User: Which surface of the HEAT repeat domain-containing protein from Calditrichota bacterium does this minibinder cover?

Target: MKIFSDDSAKAKIEDIHINVETLVLDLSSEDSDIREKARHTLSRMGKGAIPELRNYIHSEHHIQRWEVAKTLGEIGSPAVIPLLMEILEDPFSSIRWLAAEGLVRVGTPAIRPILEALIENPDSVLLRNGAHHVFKELVKNEQAARLQPLLTALDAPGPAAQVPVLADTLLRTVYAG

Starting binder: MFDELDKNYTFNYEDVQDYFNHFLYITDKKSVNYSKAKKFFKKVKKGGKSSREDFVKFLKSLL

Modelled complex:
């Protein structure tokens, strides 16, 4: 039972004893170095960390929510999109910011989910603000230049009624599939 | 604005960068005192982390 070189055994024991839940709890630490270490470990796990991170996107500890949003953005897989979309409505603007930045890092795979959300929740100010943030960054490249009319509508005060119409048009034409 | 920065918490260089970029976004500051910002970021990089008090003081100095 005891085939342990120190390095190999230490790595396997750390993997076995590293509970994803324990790492996510470290994301609430007052010590930024502990938070950073946990975040990088969770990010290296990739998609495997997502189910546990989901359990904490509504944590009462806002630093933990901050770190969850950062971690999801660092994972960067399209699989994080549903969670980042939920976090766009966090009570704290810095956490909403990190979710939007995470969606920017995901890139074009985030466009259709955001368009769908704008159609389904046309009255959400926080969702519109998040979409505005993400699309403003994405239109800086050729991949998303077609979003410019929607981005202009998101910029306008008051006439939010055009937003779901433009989002539907883009979803049915440019981003049909 | 600064409620997300809890009193007993420390913030390393990456935390400061992320929050600072959010701060610039929400305050729509296009003209920032780069000398103050560069000095603060250099201090955090050298010391490894910032206290809430120091970071909030820096952010307020930019308003």
């Amino acid at each position: 039972m005891k085939i342990f070189s120190d390095d190999s055994a230490k790595a396997k024991i750390e993997d076995i004893h590293i509970n994803v839940e324990t790492l996510v709890l470290d994301l609430s630490s007052e010590d930024s170095d502990i938070r950073e270490k946990a975040r990088h470990t969770l990010s290296r796990m990739g998609k495997g960390a997502i189910p546990e991170l989901r359990n904490y996107i509504h944590s009462e500890h806002h630093i933990q929510r901050w770190e969850v949003a950062k971690t999801l953005g660092e994972i960067g897989s399209p699989a994080v999109i549903p969670l980042l979309m939920e976090i766009l409505e966090d009570p704290f603007s810095s956490i909403r910011w990190l979710a939007a930045e995470g969606l920017v890092r995901v890139g074009t795979p985030a466009i259709r989910p955001i368009l769908e959300a704008l159609i389904e929740n046309p009255d959400s100010v926080l969702l519109r603000n998040g979409a505005h943030h993400v699309f403003k960054e994405l239109v800086k490249n050729e991949q998303a230049a077609r979003l410019q009319p929607l981005l202009t509508a998101l910029d306008a005060p008051g006439p939010a009624a055009q937003v779901p119409v433009l989002a539907d048009t883009l979803l049915r034409t440019v981003y049909a599939g | 604005m600064f409620d997300e920065l809890d009193k007993n918490y420390t913030f390393n260089y990456e935390d400061v960068q992320d929050y600072f970029n959010h701060f610039l976004y929400i305050t729509d500051k296009k003209s920032v005192n780069y000398s103050k910002a560069k000095k603060f970021f250099k201090k955090v990089k050298k010391g490894g982390k910032s206290s809430r008090e120091d970071f909030v003081k820096f952010l307020k100095s930019l308003l």

Expert: It covers a mostly helical face, running from the target's charged stretch around Glu30, Arg35 and Arg39, past Trp66 and Lys70, to Ser94, Trp97 and His133. The binder meets it mainly with its opening loop and first helix. All structures and binding effects here are computed, and only experiments could confirm them.

User: What does Y19D+K49E do to the starting binder?

Expert: It is predicted to weaken binding greatly, and the mutant cannot be placed reliably. Binder Tyr19 rests against target Trp66 and Ser94, while loop residue Lys49 forms salt bridges with target Asp31 and Asp33. Losing the ring and facing acids with another acid could both hurt.

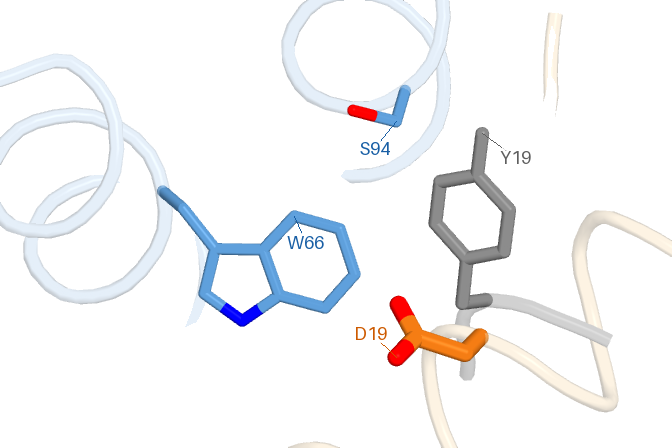
Y19D (old side chain gray, new orange) is laid onto the earlier pose beside target Trp66 and Ser94 (blue). Throughout, dashed lines are the polar contacts of just the one model drawn; the text goes by what most predictions agree on, which may be fewer bonds.

User: And Y9F+D15N?

Expert: This mutant comes out far behind in the prediction, with an uncertain binding position. Phe9 lacks the hydroxyl of Tyr9, which hydrogen-bonds to the backbone of target Ser28. In the first helix, Asn15 lacks the charge that pairs Asp15 with target Arg35 and Lys70.

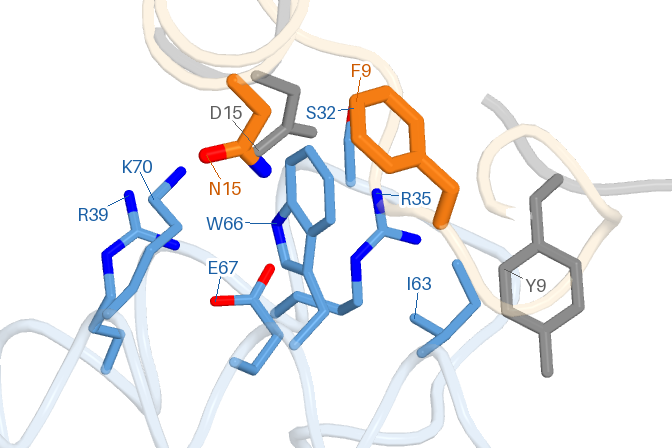
Y9F+D15N is overlaid on the earlier pose near target Arg35, Ile63 and Lys70.

User: How does N12D+Y19W fare?

Expert: Predicted binding is much weaker, and no dependable arrangement emerges. The binder's Asn12 hydrogen-bonds to target Glu36, which aspartate might repel. Tryptophan may also be too bulky for Tyr19's place beside target Trp66.

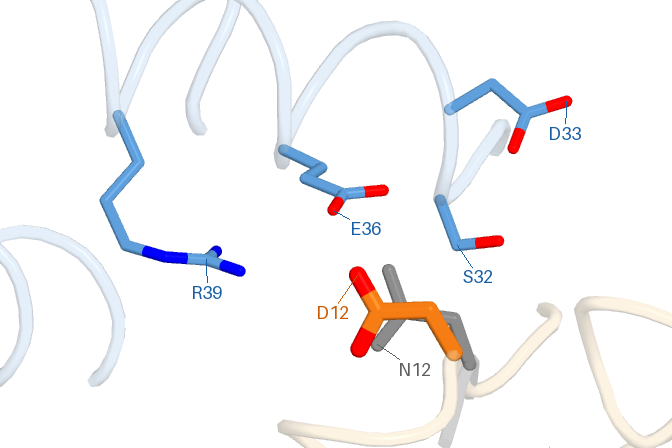
N12D is shown with target Ser32, Asp33 and Glu36.

User: What about N8H+F11I?

Expert: The pair is predicted to be deleterious, and its placement is unclear. In the binder's loop, Asn8 only grazes target Glu30, and Phe11 brushes target Ser32, Arg35 and Ile63. Such light contacts do not explain the loss.

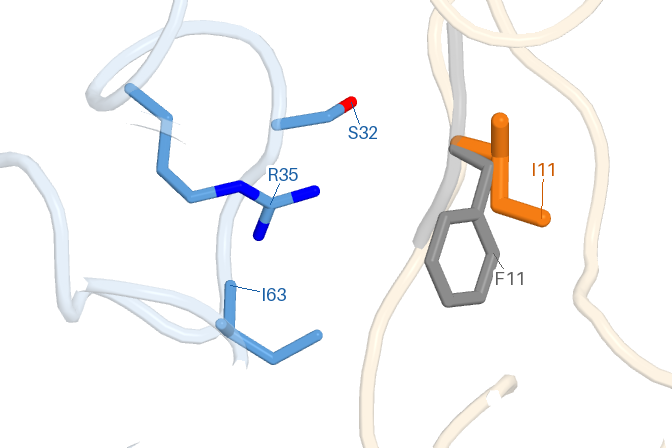
F11I appears beside target Ser32, Arg35 and Ile63.

User: What happens with F11Y+H22F?

Expert: It is predicted to strengthen binding and becomes the best design so far. Tyr11 stays at the fringe. Phe22 gives up histidine's hydrogen bonds to target Ser93 and Ser94 but still lies against both and Trp97. A nonpolar ring may suit that tryptophan better, though neither change is tested alone.

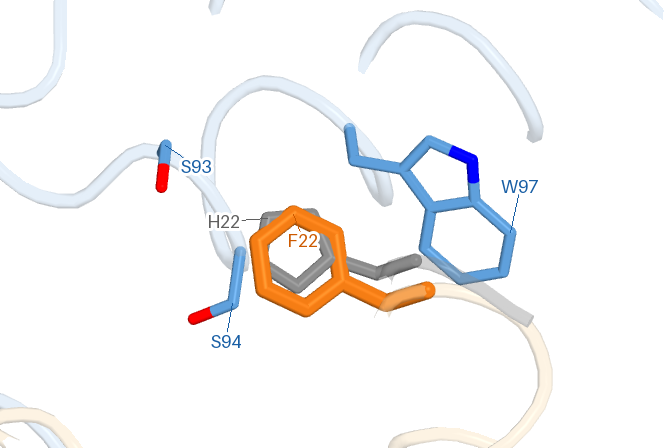
H22F is shown against target Ser93, Ser94 and Trp97.

User: Building on that, what does E4M+N8K do?

Expert: It is predicted to diminish binding sharply, leaving no trustworthy pose. The binder's Glu4 hydrogen-bonds to target Ser94, which methionine's side chain is poorly equipped to do. Asn8 has little contact to lose, but Lys8 could contribute too.

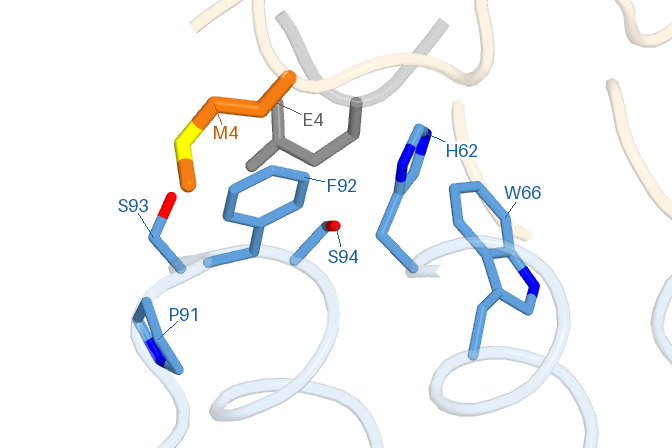
E4M is superimposed on the earlier pose near target His62, Phe92 and Ser94.

User: And D18A+N21R, in the first helix?

Expert: This mutant comes out ahead in the prediction, so both changes carry forward. Ala18 trades a salt bridge with target Lys70 for nonpolar contact with Trp66. Arg21 keeps asparagine's contact with target Trp97 and reaches Glu101 to form a salt bridge. These gains may outweigh the lost pairings, which include binder Asp15's with Lys70.

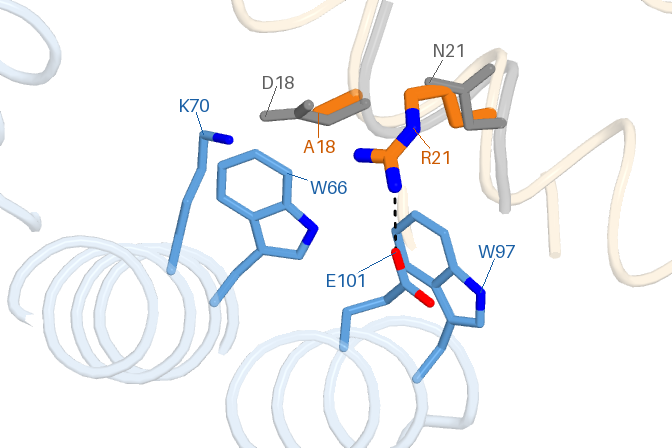
D18A+N21R is shown with target Trp66, Lys70, Trp97 and Glu101.

User: How does E14Q+D15I compare?

Expert: Predicted binding is far weaker. Gln14 hydrogen-bonds to target Glu36 and Ile15 touches target Ser32 and Trp66, but the old salt bridges to Arg39 and Arg35 disappear. Those target arginines probably need acidic partners, even with the target's own acids nearby.

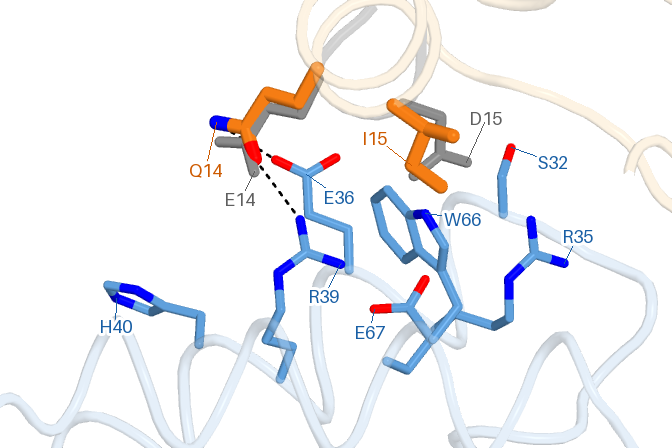
E14Q+D15I appears among target Arg35, Glu36, Arg39 and Trp66.

User: What about F22M+Y25H?

Expert: It is predicted to be strongly deleterious, and the binder finds no convincing position. Its Phe22 and Tyr25 both lean on target Trp97, with Tyr25 also meeting His133. A flexible methionine and a smaller, more polar ring may cover that patch poorly.

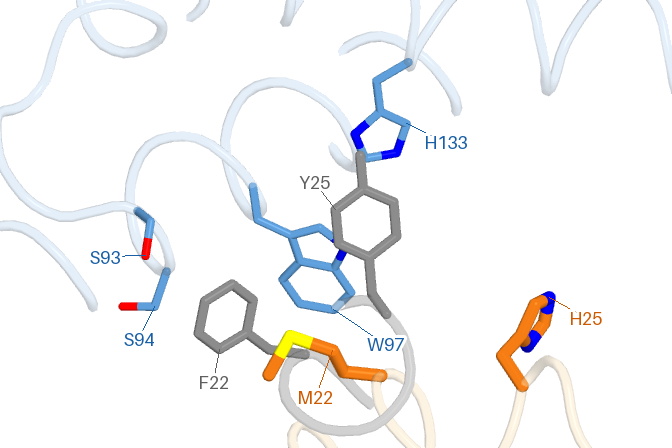
F22M+Y25H is laid onto the earlier pose by target Ser94, Trp97 and His133.

User: What does T10S+D15E do?

Expert: It is predicted to be neutral and is not kept. Glu15 preserves the salt bridge to target Arg35 and adds contact with Trp66. Ser10 keeps its backbone bond to Arg35 but loses threonine's bonds to target Glu30 and Ser32, and binder Asn12 sheds hydrogen bonds too. Gains and losses may cancel.

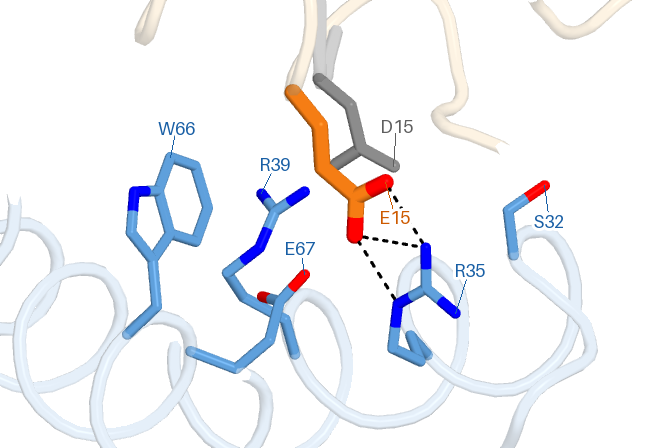
D15E is shown near target Arg35, Trp66 and Glu67.

User: And R21W+F22L?

Expert: The mutant falls far behind in the prediction, and the binder sits differently. Trp21 now meets target Arg44, while Leu22 lies among target Ile16, Asn19, Val20, Leu23 and Met45. Losing the Glu101 salt bridge and the phenyl ring beside Trp97 may make the original site less attractive.

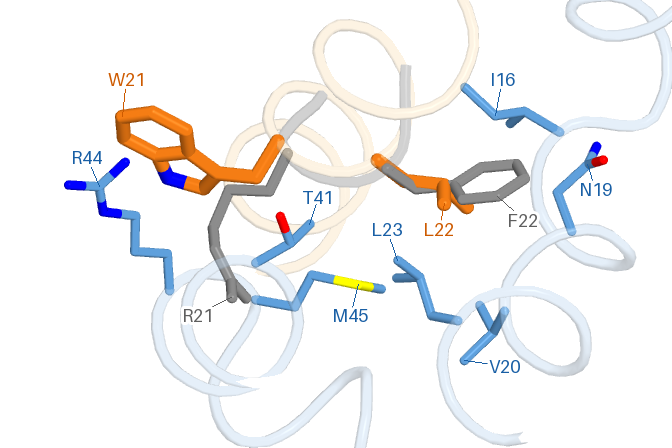
R21W+F22L is shown near target Val20, Leu23, Arg44 and Met45, with the old binder laid onto the new pose.

User: How does E14D+F55L fare?

Expert: It is predicted to boost binding, making it the best design so far. The shorter Asp14 loses a hydrogen bond to target His40 but keeps the Arg39 salt bridge and adds one to Lys70, despite nearby Glu36 and Glu74. Binder position 55, in the third helix, has no lasting target contact either way, though an indirect contribution is possible.

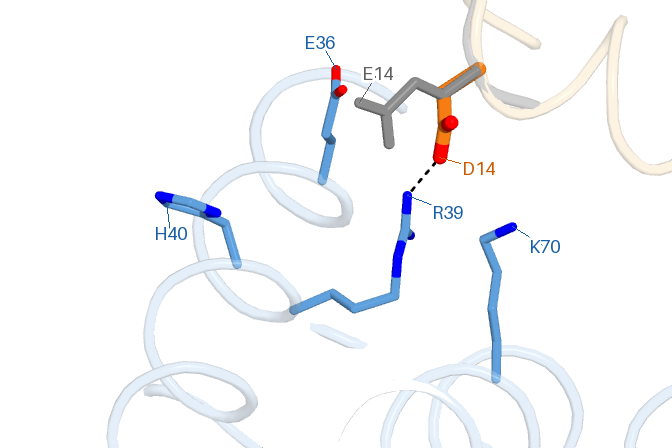
E14D appears with target Glu36, Arg39, His40 and Lys70.

User: What about D6G+N12S in the loop?

Expert: Predicted binding is about the same, so neither change stays. Gly6 only skims target His62, where Asp6 rests. Ser12 keeps a backbone bond to target Ser32 but loses those to Asp33 and Glu36. Binder Asp15 gains a salt bridge to Arg39 as Asp14 loses its own to Lys70, perhaps helping to balance things.

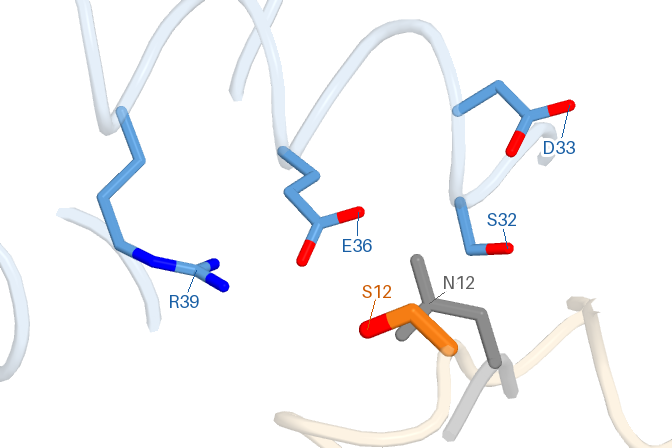
N12S is shown beside target Ser32, Asp33 and Glu36.

User: And T10S+K42E?

Expert: This pair is predicted to be neutral and is set aside. Here Ser10 retains threonine's hydrogen bonds to target Glu30, Ser32 and Arg35, suggesting the methyl group is dispensable. Binder position 42, in the second helix, makes no consistent target contact with either charge.

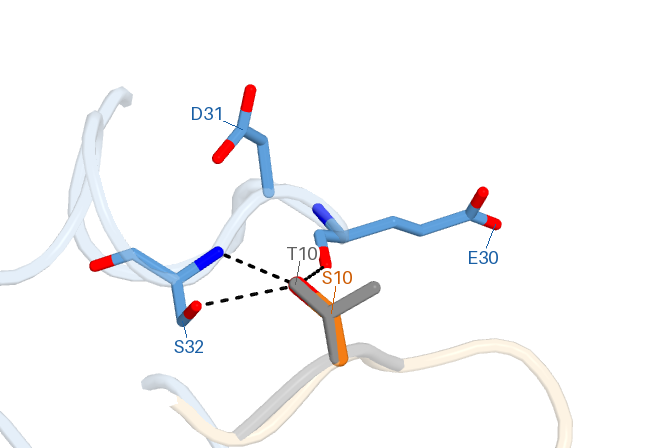
T10S is drawn with target Glu30, Asp31 and Ser32.

User: What does Y9N+N12S do?

Expert: It comes out level in the prediction, and the best design so far stands. Asn9 only brushes target Ser29, Glu30 and Ile63, which tyrosine covers, and Ser12 again keeps just its backbone bond. New contacts may compensate, including binder Asp6 with target His62 and binder Asp15 with target Arg39.

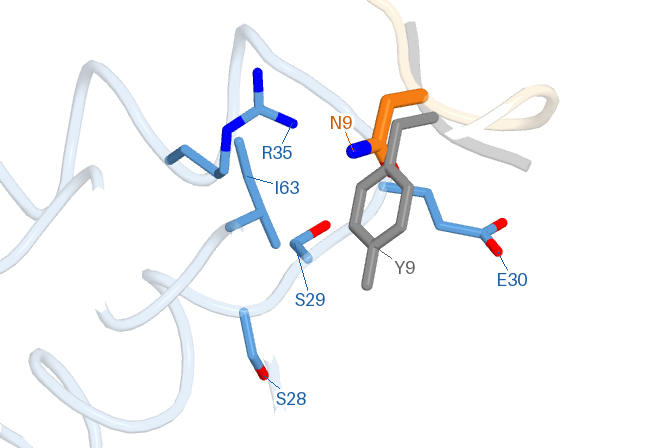
Y9N appears near target Ser29, Glu30 and Ile63.

User: How about T10R+D14G?

Expert: It is predicted to weaken binding severely, with no reliable model of the complex. Arginine may not fit where the binder's small Thr10 bonds to target Glu30 and Ser32. Glycine removes Asp14's salt bridges to target Arg39 and Lys70, and could loosen the helix.

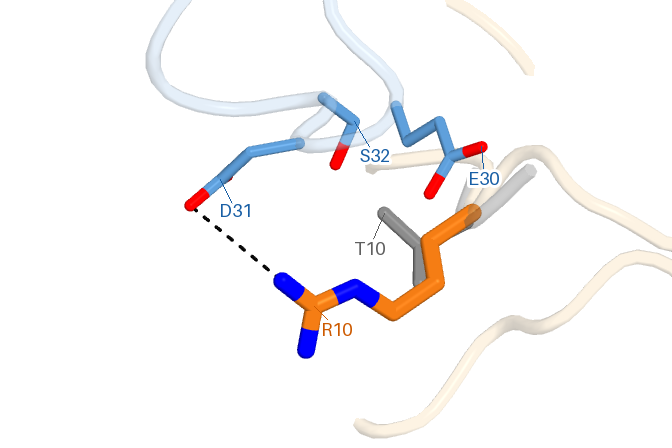
T10R is shown with target Glu30, Asp31 and Ser32.

User: And E4A+K49Q?

Expert: Predicted binding is weaker. Ala4 touches target Trp66 but loses glutamate's hydrogen bonds to Ser93 and Ser94, although binder Asp3 steps in at Ser93. Gln49 replaces the salt bridges to target Asp31 and Asp33 with hydrogen bonds, which probably hold less firmly.

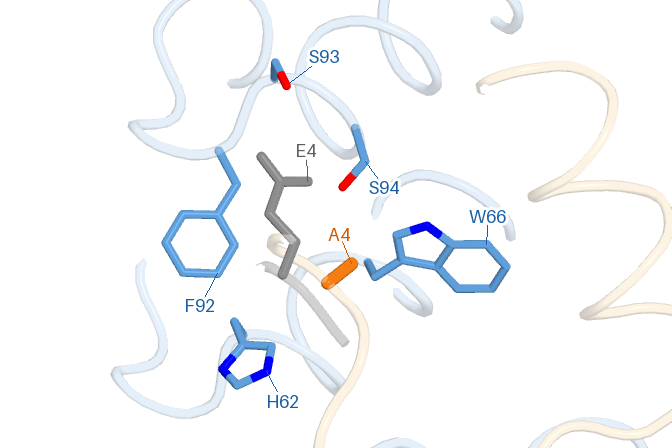
E4A is drawn among target Trp66, Phe92, Ser93 and Ser94.

User: What happens with E4V+D14Y?

Expert: It comes out behind in the prediction. Val4 nestles against target His62, Trp66, Phe92 and Ile95 but drops the bonds to the serines. Tyr14 lies against target Glu36 without aspartate's salt bridges, and binder Tyr19 loses its hydrogen bond to Trp66. The added packing apparently cannot replace these polar links.

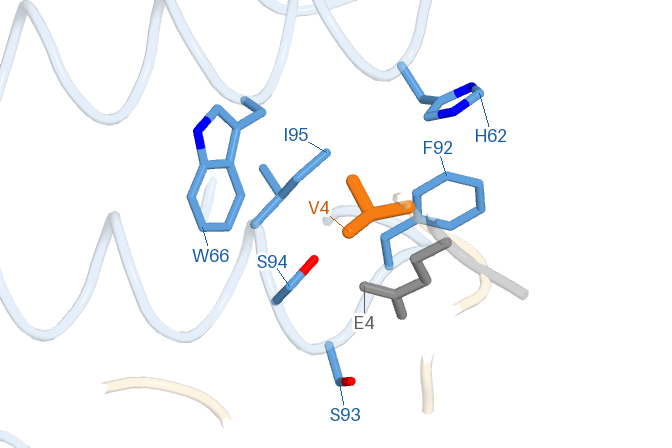
E4V is shown with target His62, Trp66, Phe92 and Ile95.

User: And R21N+Y25F?

Expert: It is predicted to be neutral and is not adopted. Phe25 keeps tyrosine's contacts with target Trp97 and His133. Asn21 still touches Trp97 but loses the Glu101 salt bridge. That bridge may therefore matter little, unless Phe25 offsets its loss.

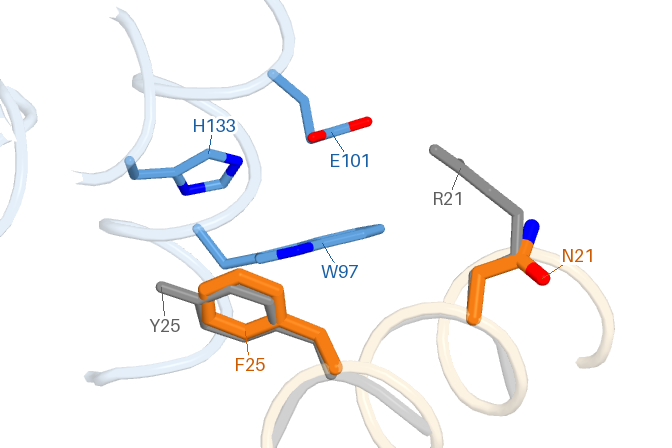
R21N+Y25F appears beside target Trp97, Glu101 and His133.

User: Which design is best overall?

Expert: The one carrying F11Y+E14D+D18A+N21R+H22F+F55L. Its predicted binding is far stronger than the starting binder's, and its interface is modelled with confidence.

Final binder: MFDELDKNYTYNYDDVQAYFRFFLYITDKKSVNYSKAKKFFKKVKKGGKSSREDLVKFLKSLL

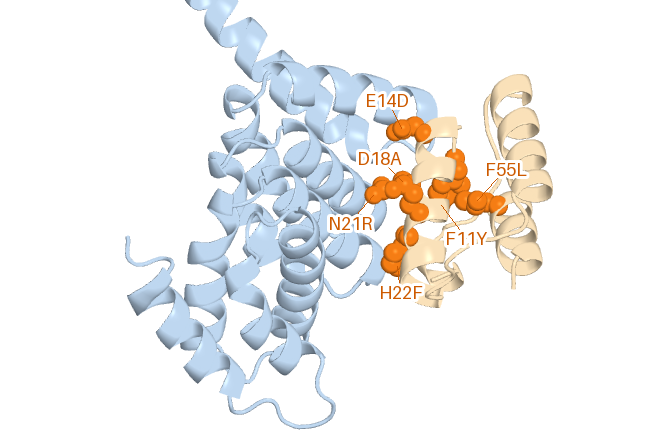
The whole final complex shows the target in pale blue, the binder in pale orange and the side chains that differ from the start as orange spheres.

User: So what does this target want from a binder?

Expert: The predictions favor charge pairing at one end of the site and aromatic packing at the other, though the paired changes leave each residue's share uncertain.

For the charged end, they favor acids at binder positions 14 and 15, facing target Arg39, Lys70 and Arg35, and lysine at 49, facing Asp31 and Asp33. The binder's loop does best with glutamate at 4, bonding to target Ser93 and Ser94, and threonine or serine at 10, beside Glu30 and Ser32. Over target Trp66 and Trp97, the favored binder residues are Ala18, Tyr19, Phe22 and tyrosine or phenylalanine at 25. Positions 6, 9, 12 and 21 tolerate some smaller replacements.

The predictions argue against uncharged residues at 14 or 15, nonpolar ones at 4, a bulky side chain at 10, an acid at 49, and giving up the six-membered rings of Tyr19, Phe22 or Tyr25.